The starting design was a nanobody modelled against an FeS cluster biogenesis domain-containing protein from Cyanobacteriota.

Target sequence: MIQLSSAAANEIERLKSKQQASHIFFRLAVKSGGCSGLYYDMSFDEAAKLGDRVVTTNGLQVVIDAESQKYVNGLTVDYSEDLMGGGFRFQNPQASVSCGCGNSFSTAKE

Starting nanobody: QVQLQESGGGLVQAGGSLRLSCAASGTDSEINDSGWYRQAPGKERELVASIGSSGHTDYADSVKGRFTISRDNAKNTVYLQMNSLKPEDTAVYYCAVVWVDYDGDIEIYEYWGQGTQVTVSS

Folding the sequences together gives this model.
Amino acid sequence: MIQLSSAAANEIERLKSKQQASHIFFRLAVKSGGCSGLYYDMSFDEAAKLGDRVVTTNGLQVVIDAESQKYVNGLTVDYSEDLMGGGFRFQNPQASVSCGCGNSFSTAKE
Amino acid sequence: QVQLQESGGGLVQAGGSLRLSCAASGTDSEINDSGWYRQAPGKERELVASIGSSGHTDYADSVKGRFTISRDNAKNTVYLQMNSLKPEDTAVYYCAVVWVDYDGDIEIYEYWGQGTQVTVSS
């Protein structure tokens, strides 16, 4: 199960309100790439795929594709405006290595 | 209640062609994603081809260049044209569709056909 902090949920909802589409939802995916082999991809999508799962946390629905579901169990997403601009922060108990940027990771199983 | 009707399977010689059809009924809602999956005996079900609402297609590596997925929105029907068939294409083929209900909290609905047998003899 994924968890969003209140700050993360509020920021995602703010970003969603800036989209110029009426039938959209927030998607979180884990994709190949980045400095550690896997990275988090946050997007707004209009269409579901087979195997998508909806998780509700702090009043926000998060859609997670089938491939990504195994990587996001226990993931916590936070948002902070401590520096210039803002940033999402990912804390994943499955990650054995995280990139310095925090958006890329790998698991202990290789 | 959405129902899917698959047709077009059967027995064919290697090198031959088949065209599978999947007609959806029971709703006028826009289908977001449609696809064909297959399951051979003793194997897990695998994606063969998919087509999204925008027309974007995706194919398993094993069928690229031989199979073509298409959609007729007026008939609410998805097709899989299978050319240059091989014995390893033998499987039960399942049509699947997914759509989103945006009324209130979003809900994702996933429907599967009952399967149609494709057998490719050498």

All structures and effects described here were predicted, and none was measured. Residues are numbered sequentially along each chain, without an antibody scheme.

The nanobody sat across a target loop running from Glu46 to Gly51 and the strands beside it. It met this loop with Asn32 and Asp33 of CDR1, framework Tyr37, and Val98, Val100 and Glu110 of CDR3. Also in CDR3, Tyr102 bridged target His23 and Glu46, while Asp105, Ile106 and Ile108 covered the target's strand residues Phe25, Val54, Gln61 and Val63. Each round made one change to the template, the best nanobody so far.

## Round 1: I108F

Ile108 of CDR3 rested against target Ala48, Val54 and Val63. The I108F variant was expected to bind the target more tightly than the starting design, and it became the template. Phe108 kept those partners and added target Phe25 and Asp52, although binder Val100 left target Ala48. The larger ring probably covered this mostly hydrophobic patch more completely.

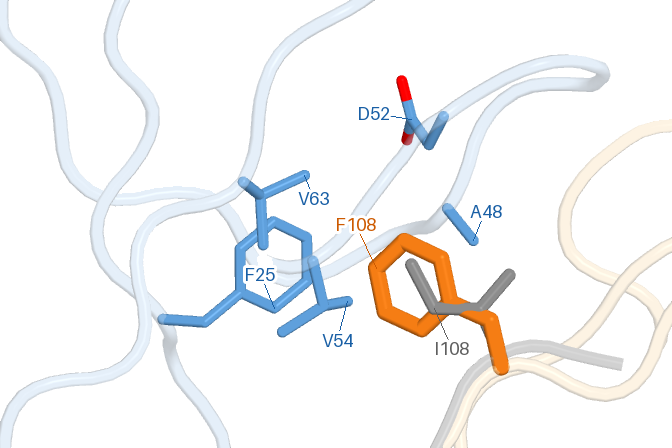
I108F beside target Phe25, Val54 and Val63, with the old side chain gray, the new one orange and target residues blue. Here and below, any dashes link polar atoms that lie close in one sampled model; the text follows the consensus of the predictions, so the two can differ.

## Round 2: D33N

Asp33 of CDR1 touched target Lys49 and Leu50 and hydrogen-bonded to the latter's backbone. With D33N in place, the binder was predicted to bind far more loosely, and the change was dropped. Asn33 gave up those contacts and bonded to the backbone of target Ala48. Removing a negative charge beside a lysine may explain the loss.

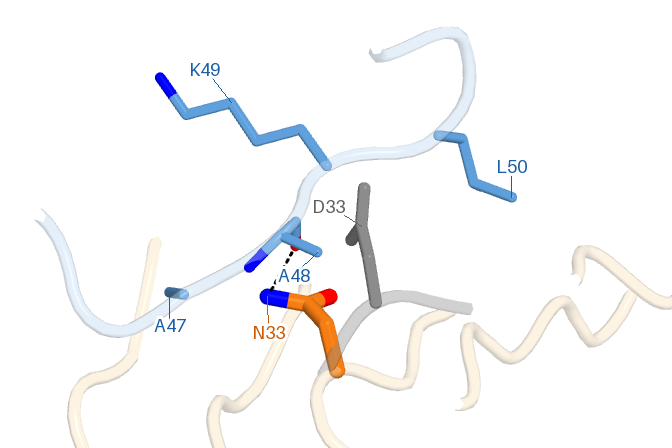
D33N with target Ala48, Lys49 and Leu50.

## Round 3: N32D

Asn32 of CDR1 lay against target Ala47 and Ala48, bonding to the Ala48 backbone. The main finding for N32D was that it strengthened the predicted interaction, so it joined I108F in the template. Asp32 made the same contacts. Binder Val100 regained target Ala48, while binder Asp105 and Ile106 lost packing on the strands. The contacts offered no clear explanation, though a carboxylate may accept the backbone hydrogen bond more strongly than an amide.

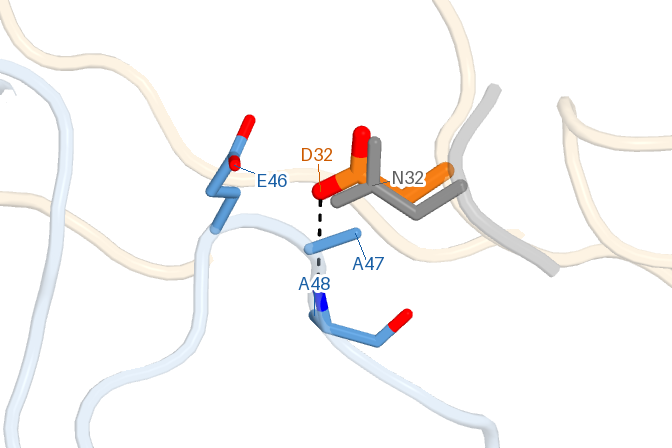
N32D with target Glu46, Ala47 and Ala48.

## Round 4: A96Y

Ala96, at the base of CDR3, only grazed target Leu50. As a result of A96Y, much predicted affinity was lost, and alanine was retained. The variant could not be placed reliably on the target, so its contacts were unknown. There may have been too little room for a ring.

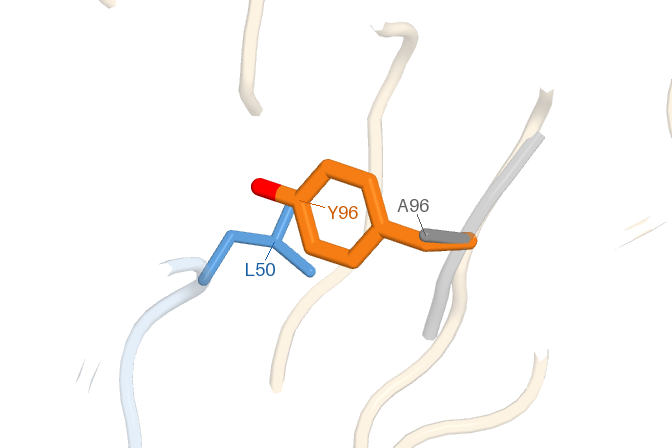
A96Y laid onto the template's pose, near target Leu50.

## Round 5: A96M

The same binder alanine, at the edge of target Leu50, was changed to methionine. A96M was computed to be highly unfavorable for binding and was set aside. Again no dependable complex emerged, suggesting that even a flexible side chain was hard to accommodate at this length.

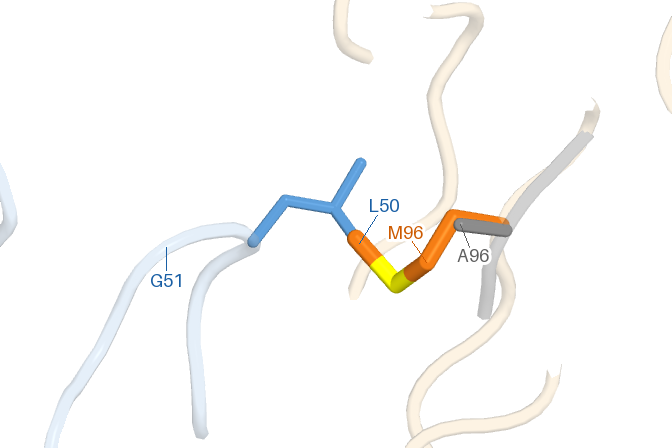
A96M laid onto the template's pose, near target Leu50 and Gly51.

## Round 6: V100Y

Val100 of CDR3 nestled against target Phe25 and Ala48. The modelled grip of the V100Y variant loosened sharply, and valine stayed. How the variant sat was uncertain, but tyrosine plausibly overfilled a space suited to a compact hydrophobic group.

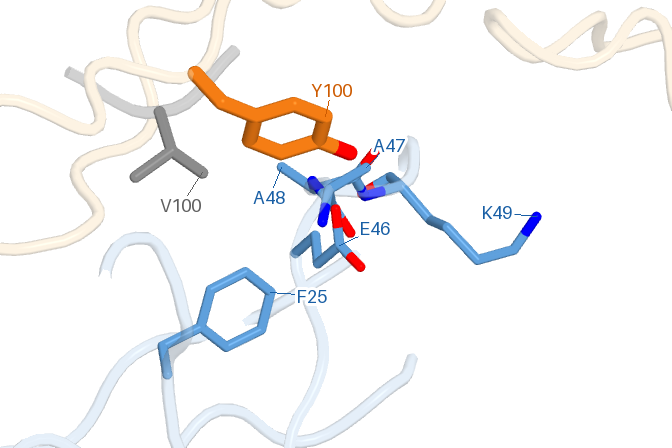
V100Y laid onto the template's pose, near target Phe25 and Ala48.

## Round 7: D33T

Threonine replaced binder Asp33, which contacted target Lys49 and bonded to the target backbone at Leu50. The D33T variant was expected to bind more weakly than the template and was not kept. Thr33 still touched target Leu50, but it left Lys49 and moved its hydrogen bond to the target's Ala48 backbone. Both neutral replacements thus shifted in a similar way, consistent with a role for the charge.

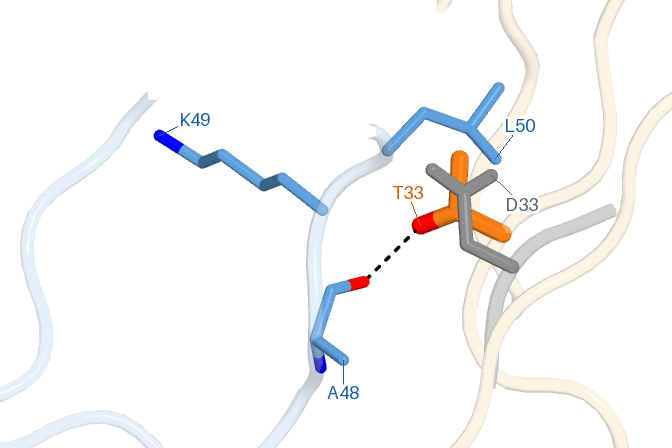
D33T with target Ala48, Lys49 and Leu50.

## Round 8: I106L

Ile106 of CDR3 was linked through its own backbone to target Gln61. Once I106L was introduced, the binder was predicted to bind more loosely, so isoleucine remained. Leu106 preserved that hydrogen bond and added packing against target Phe25 and Gln61. However, binder Tyr37 and Tyr102 lost their bonds to the target backbone at Gly51 and Glu46, respectively, which may have outweighed the local gain.

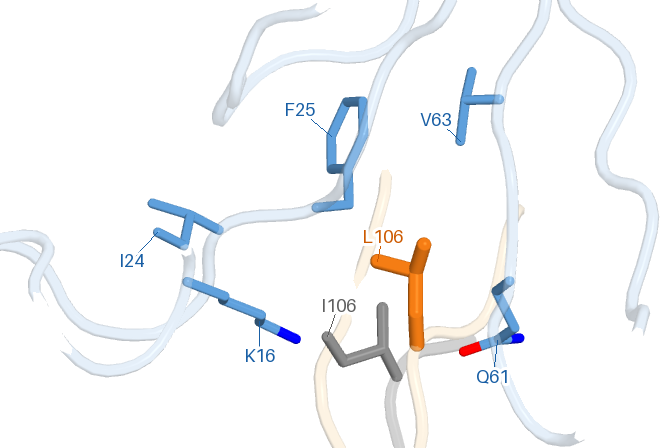
I106L with target Phe25, Gln61 and Val63.

## Round 9: D32S

Binder Asp32 sat on target Ala47 and Ala48 and bonded to the latter's backbone. The key point about D32S was that it greatly weakened the computed interaction, and it was discarded. Ser32 kept its hold on target Ala48 but no longer reached Ala47, and binder Tyr37 and Tyr102 each lost hydrogen bonding. Together with round 3, this suggested that both the reach and the charge of aspartate mattered.

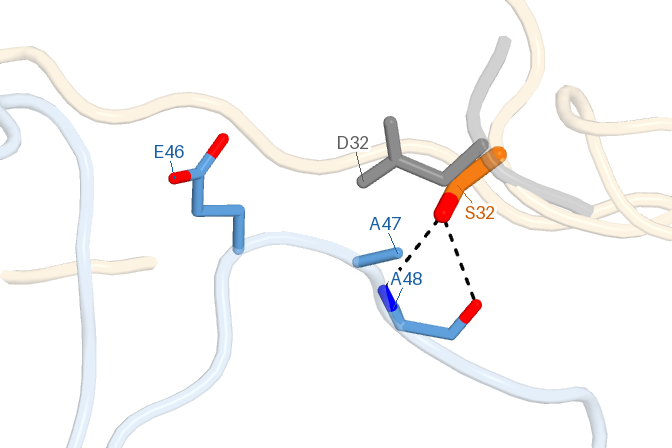
D32S with target Glu46, Ala47 and Ala48.

## Round 10: Y102N

Tyr102 of CDR3 leaned on target His23 and Ile24 and bonded to the target backbone at His23 and Glu46. As a result of Y102N, predicted affinity was lost, and the template stood. Asn102 formed hydrogen bonds with target His23 and Ile24 but none with Glu46. It was probably too short to span the two target loops.

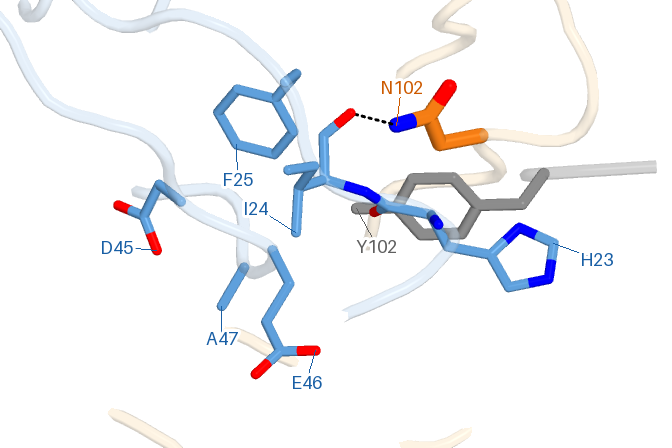
Y102N with target His23, Ile24 and Glu46.

## Round 11: F108Y

Binder Phe108 covered target Phe25, Val54 and Val63. F108Y, which added only a hydroxyl, was predicted to be strongly unfavorable for binding and was rejected. Tyr108 kept target Val54 but exchanged Phe25 and Val63 for Ala48 and Asp52, and it bonded to the backbone of target Lys49. The hydroxyl's need for a polar partner may have drawn the ring partly off the hydrophobic patch.

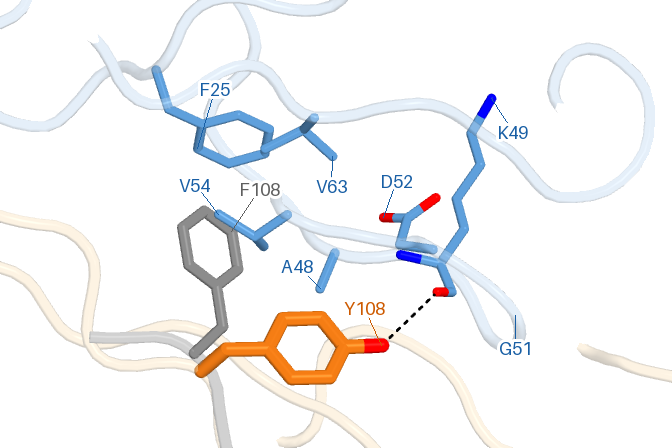
F108Y with target Phe25, Lys49, Asp52, Val54 and Val63.

## Round 12: W99I

Trp99 of CDR3 made only glancing contact with target Ala48. The computed grip of the W99I variant loosened greatly, and tryptophan was kept. Ile99 had no persistent target contact, and binder Asp32, Tyr37 and Val100 each lost some of theirs. The tryptophan may have helped indirectly, by supporting the shape of CDR3.

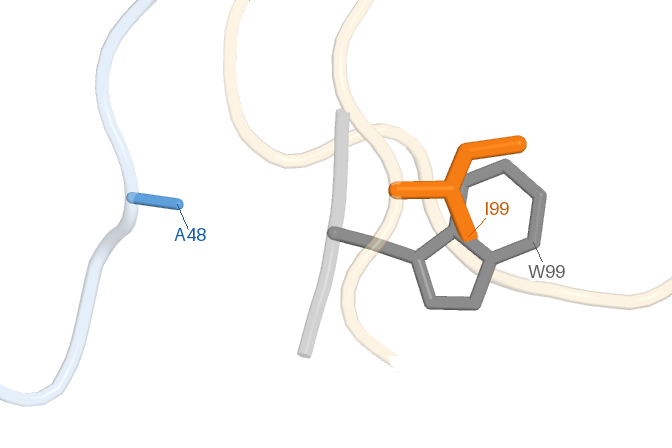
W99I with target Ala48.

## Round 13: D58W

Asp58 of CDR2 had no lasting contact with the target. The D58W variant was expected to bind more weakly than the template and was not carried forward. Trp58 merely brushed target Glu67. Binder Leu47 and Ala96 gained packing on target Leu50, while binder Tyr102 left target Ile24. These shifts did not clearly explain the decline.

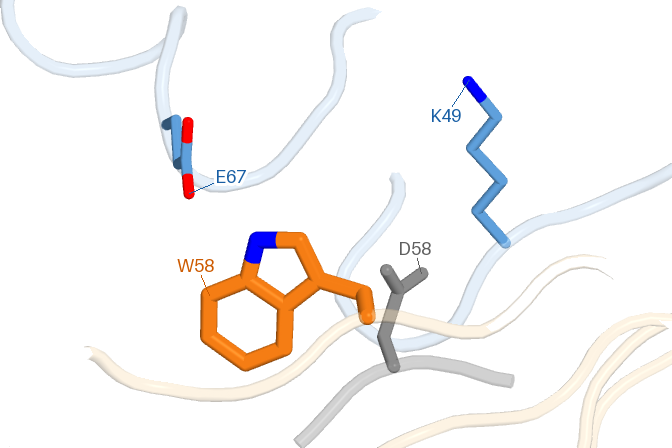
D58W with target Lys49 and Glu67.

## Round 14: G35Q

Gly35 of CDR1 lay just within reach of target Leu50. Once it carried G35Q, the binder was predicted to bind far more loosely, and glycine stayed. No trustworthy arrangement of the complex was obtained. A side chain here may have intruded on the space occupied by the target leucine.

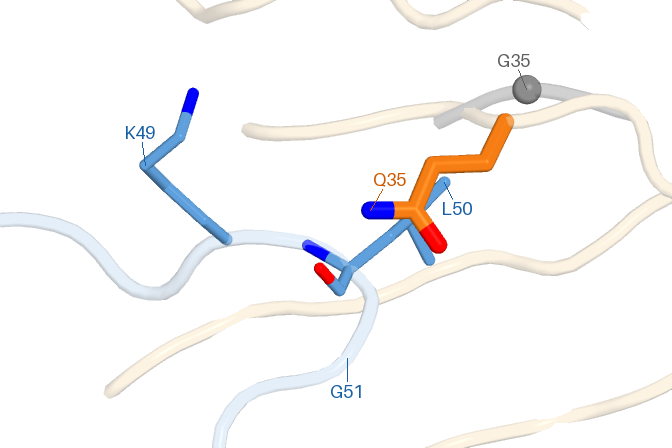
G35Q laid onto the template's pose, near target Lys49, Leu50 and Gly51.

## Round 15: W99R

Arginine replaced binder Trp99, which skimmed target Ala48. The finding for W99R was that it weakened the modelled interaction, leaving the template unchanged. Arg99 found no stable target partner, and neighboring binder Val100 lost target Ala48. As with isoleucine, the disturbance next door pointed to a possible structural role for the indole ring.

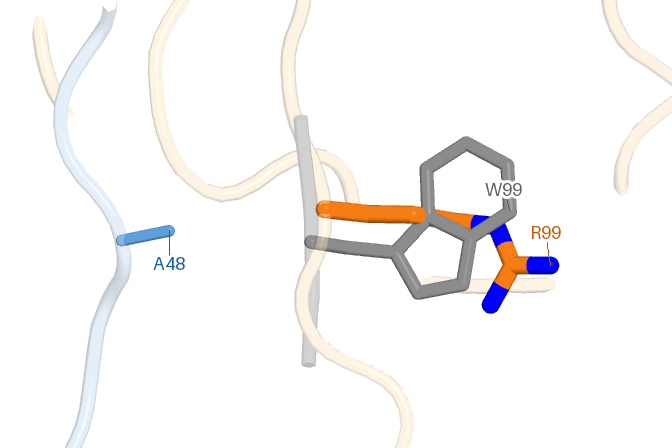
W99R with target Ala48.

## Round 16: Y102V

Valine replaced binder Tyr102, the link from target His23 and Ile24 to Glu46. Y102V resulted in a loss of predicted affinity and was dropped. Val102 touched target His23 and Phe25 without hydrogen bonding, and binder Tyr37 lost its hold on target Leu50 and Gly51. Nonpolar packing apparently could not substitute for the tyrosine's bonds.

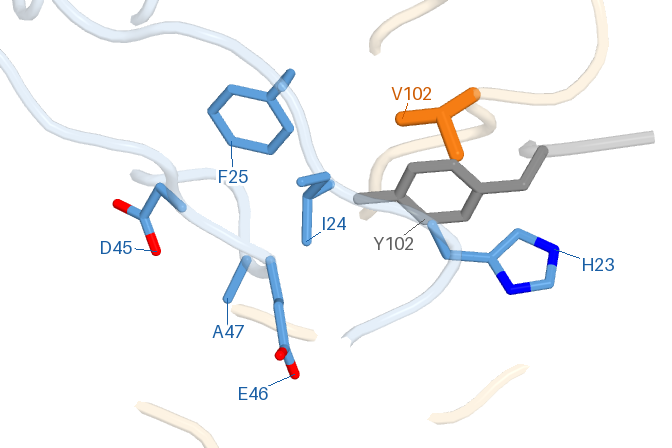
Y102V with target His23, Phe25 and Glu46.

## Round 17: Y102L

The same binder tyrosine, bonded to target His23 and Glu46, was changed to leucine. Y102L was computed to be unfavorable for binding, and tyrosine remained. Leu102 lay along target His23, Ile24 and Phe25 but formed no hydrogen bonds. Every replacement at this position had lost the bond to target Glu46, a plausible common cause.

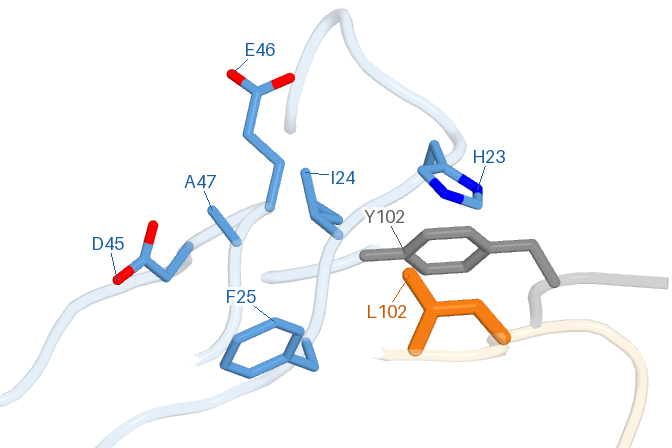
Y102L with target His23, Ile24, Phe25 and Glu46.

## Round 18: A96V

Valine replaced binder Ala96, which scarcely reached target Leu50. The predicted grip of the A96V variant neither tightened nor loosened appreciably, and the template was kept. Val96 packed against the leucine without evident benefit. The position seemed to have room for modest growth, though not for methionine or tyrosine.

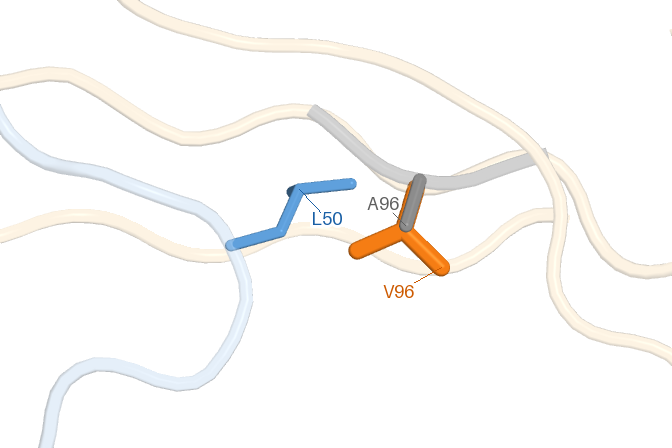
A96V with target Leu50.

## The final design and what the predictions favored

The best design carried I108F and N32D. It had a confidently modelled interface and was predicted to bind far better than the starting nanobody.

Final sequence: QVQLQESGGGLVQAGGSLRLSCAASGTDSEIDDSGWYRQAPGKERELVASIGSSGHTDYADSVKGRFTISRDNAKNTVYLQMNSLKPEDTAVYYCAVVWVDYDGDIEFYEYWGQGTQVTVSS

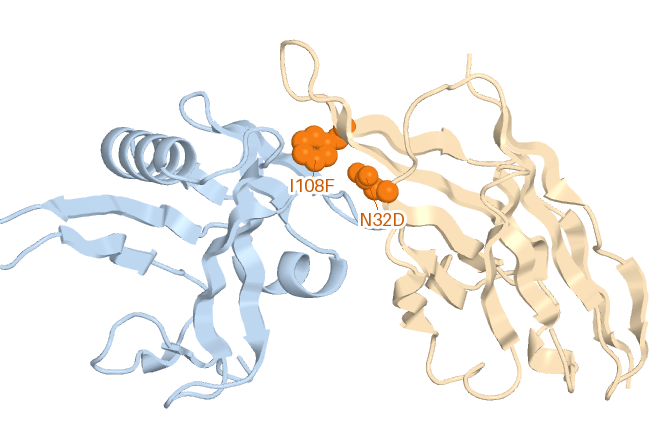
The final complex, with the target pale blue, the binder pale orange and the side chains changed by N32D and I108F as orange spheres.

The predictions favored aspartates at binder positions 32 and 33, bonded to the target backbone at Ala48 and Leu50, on either side of Lys49. In the preferred model, binder Tyr37, Val98 and a compact Val100 packed along the same target loop. Binder position 102 was best served by tyrosine, bridging target His23 and Glu46, and position 108 by phenylalanine, covering target Phe25, Val54 and Val63. Isoleucine was preferred to leucine at binder position 106, whose backbone bonded to target Gln61.

The predictions argued against neutralizing either CDR1 aspartate, adding a hydroxyl to binder Phe108, shortening binder Tyr102, or placing large side chains at binder positions 35, 96 and 100. They also favored keeping binder Trp99 and Asp58, despite little or no direct contact. Extra packing alone was a poor guide, and it generally failed to improve predicted binding when hydrogen bonds to the target's loop backbone were lost in exchange.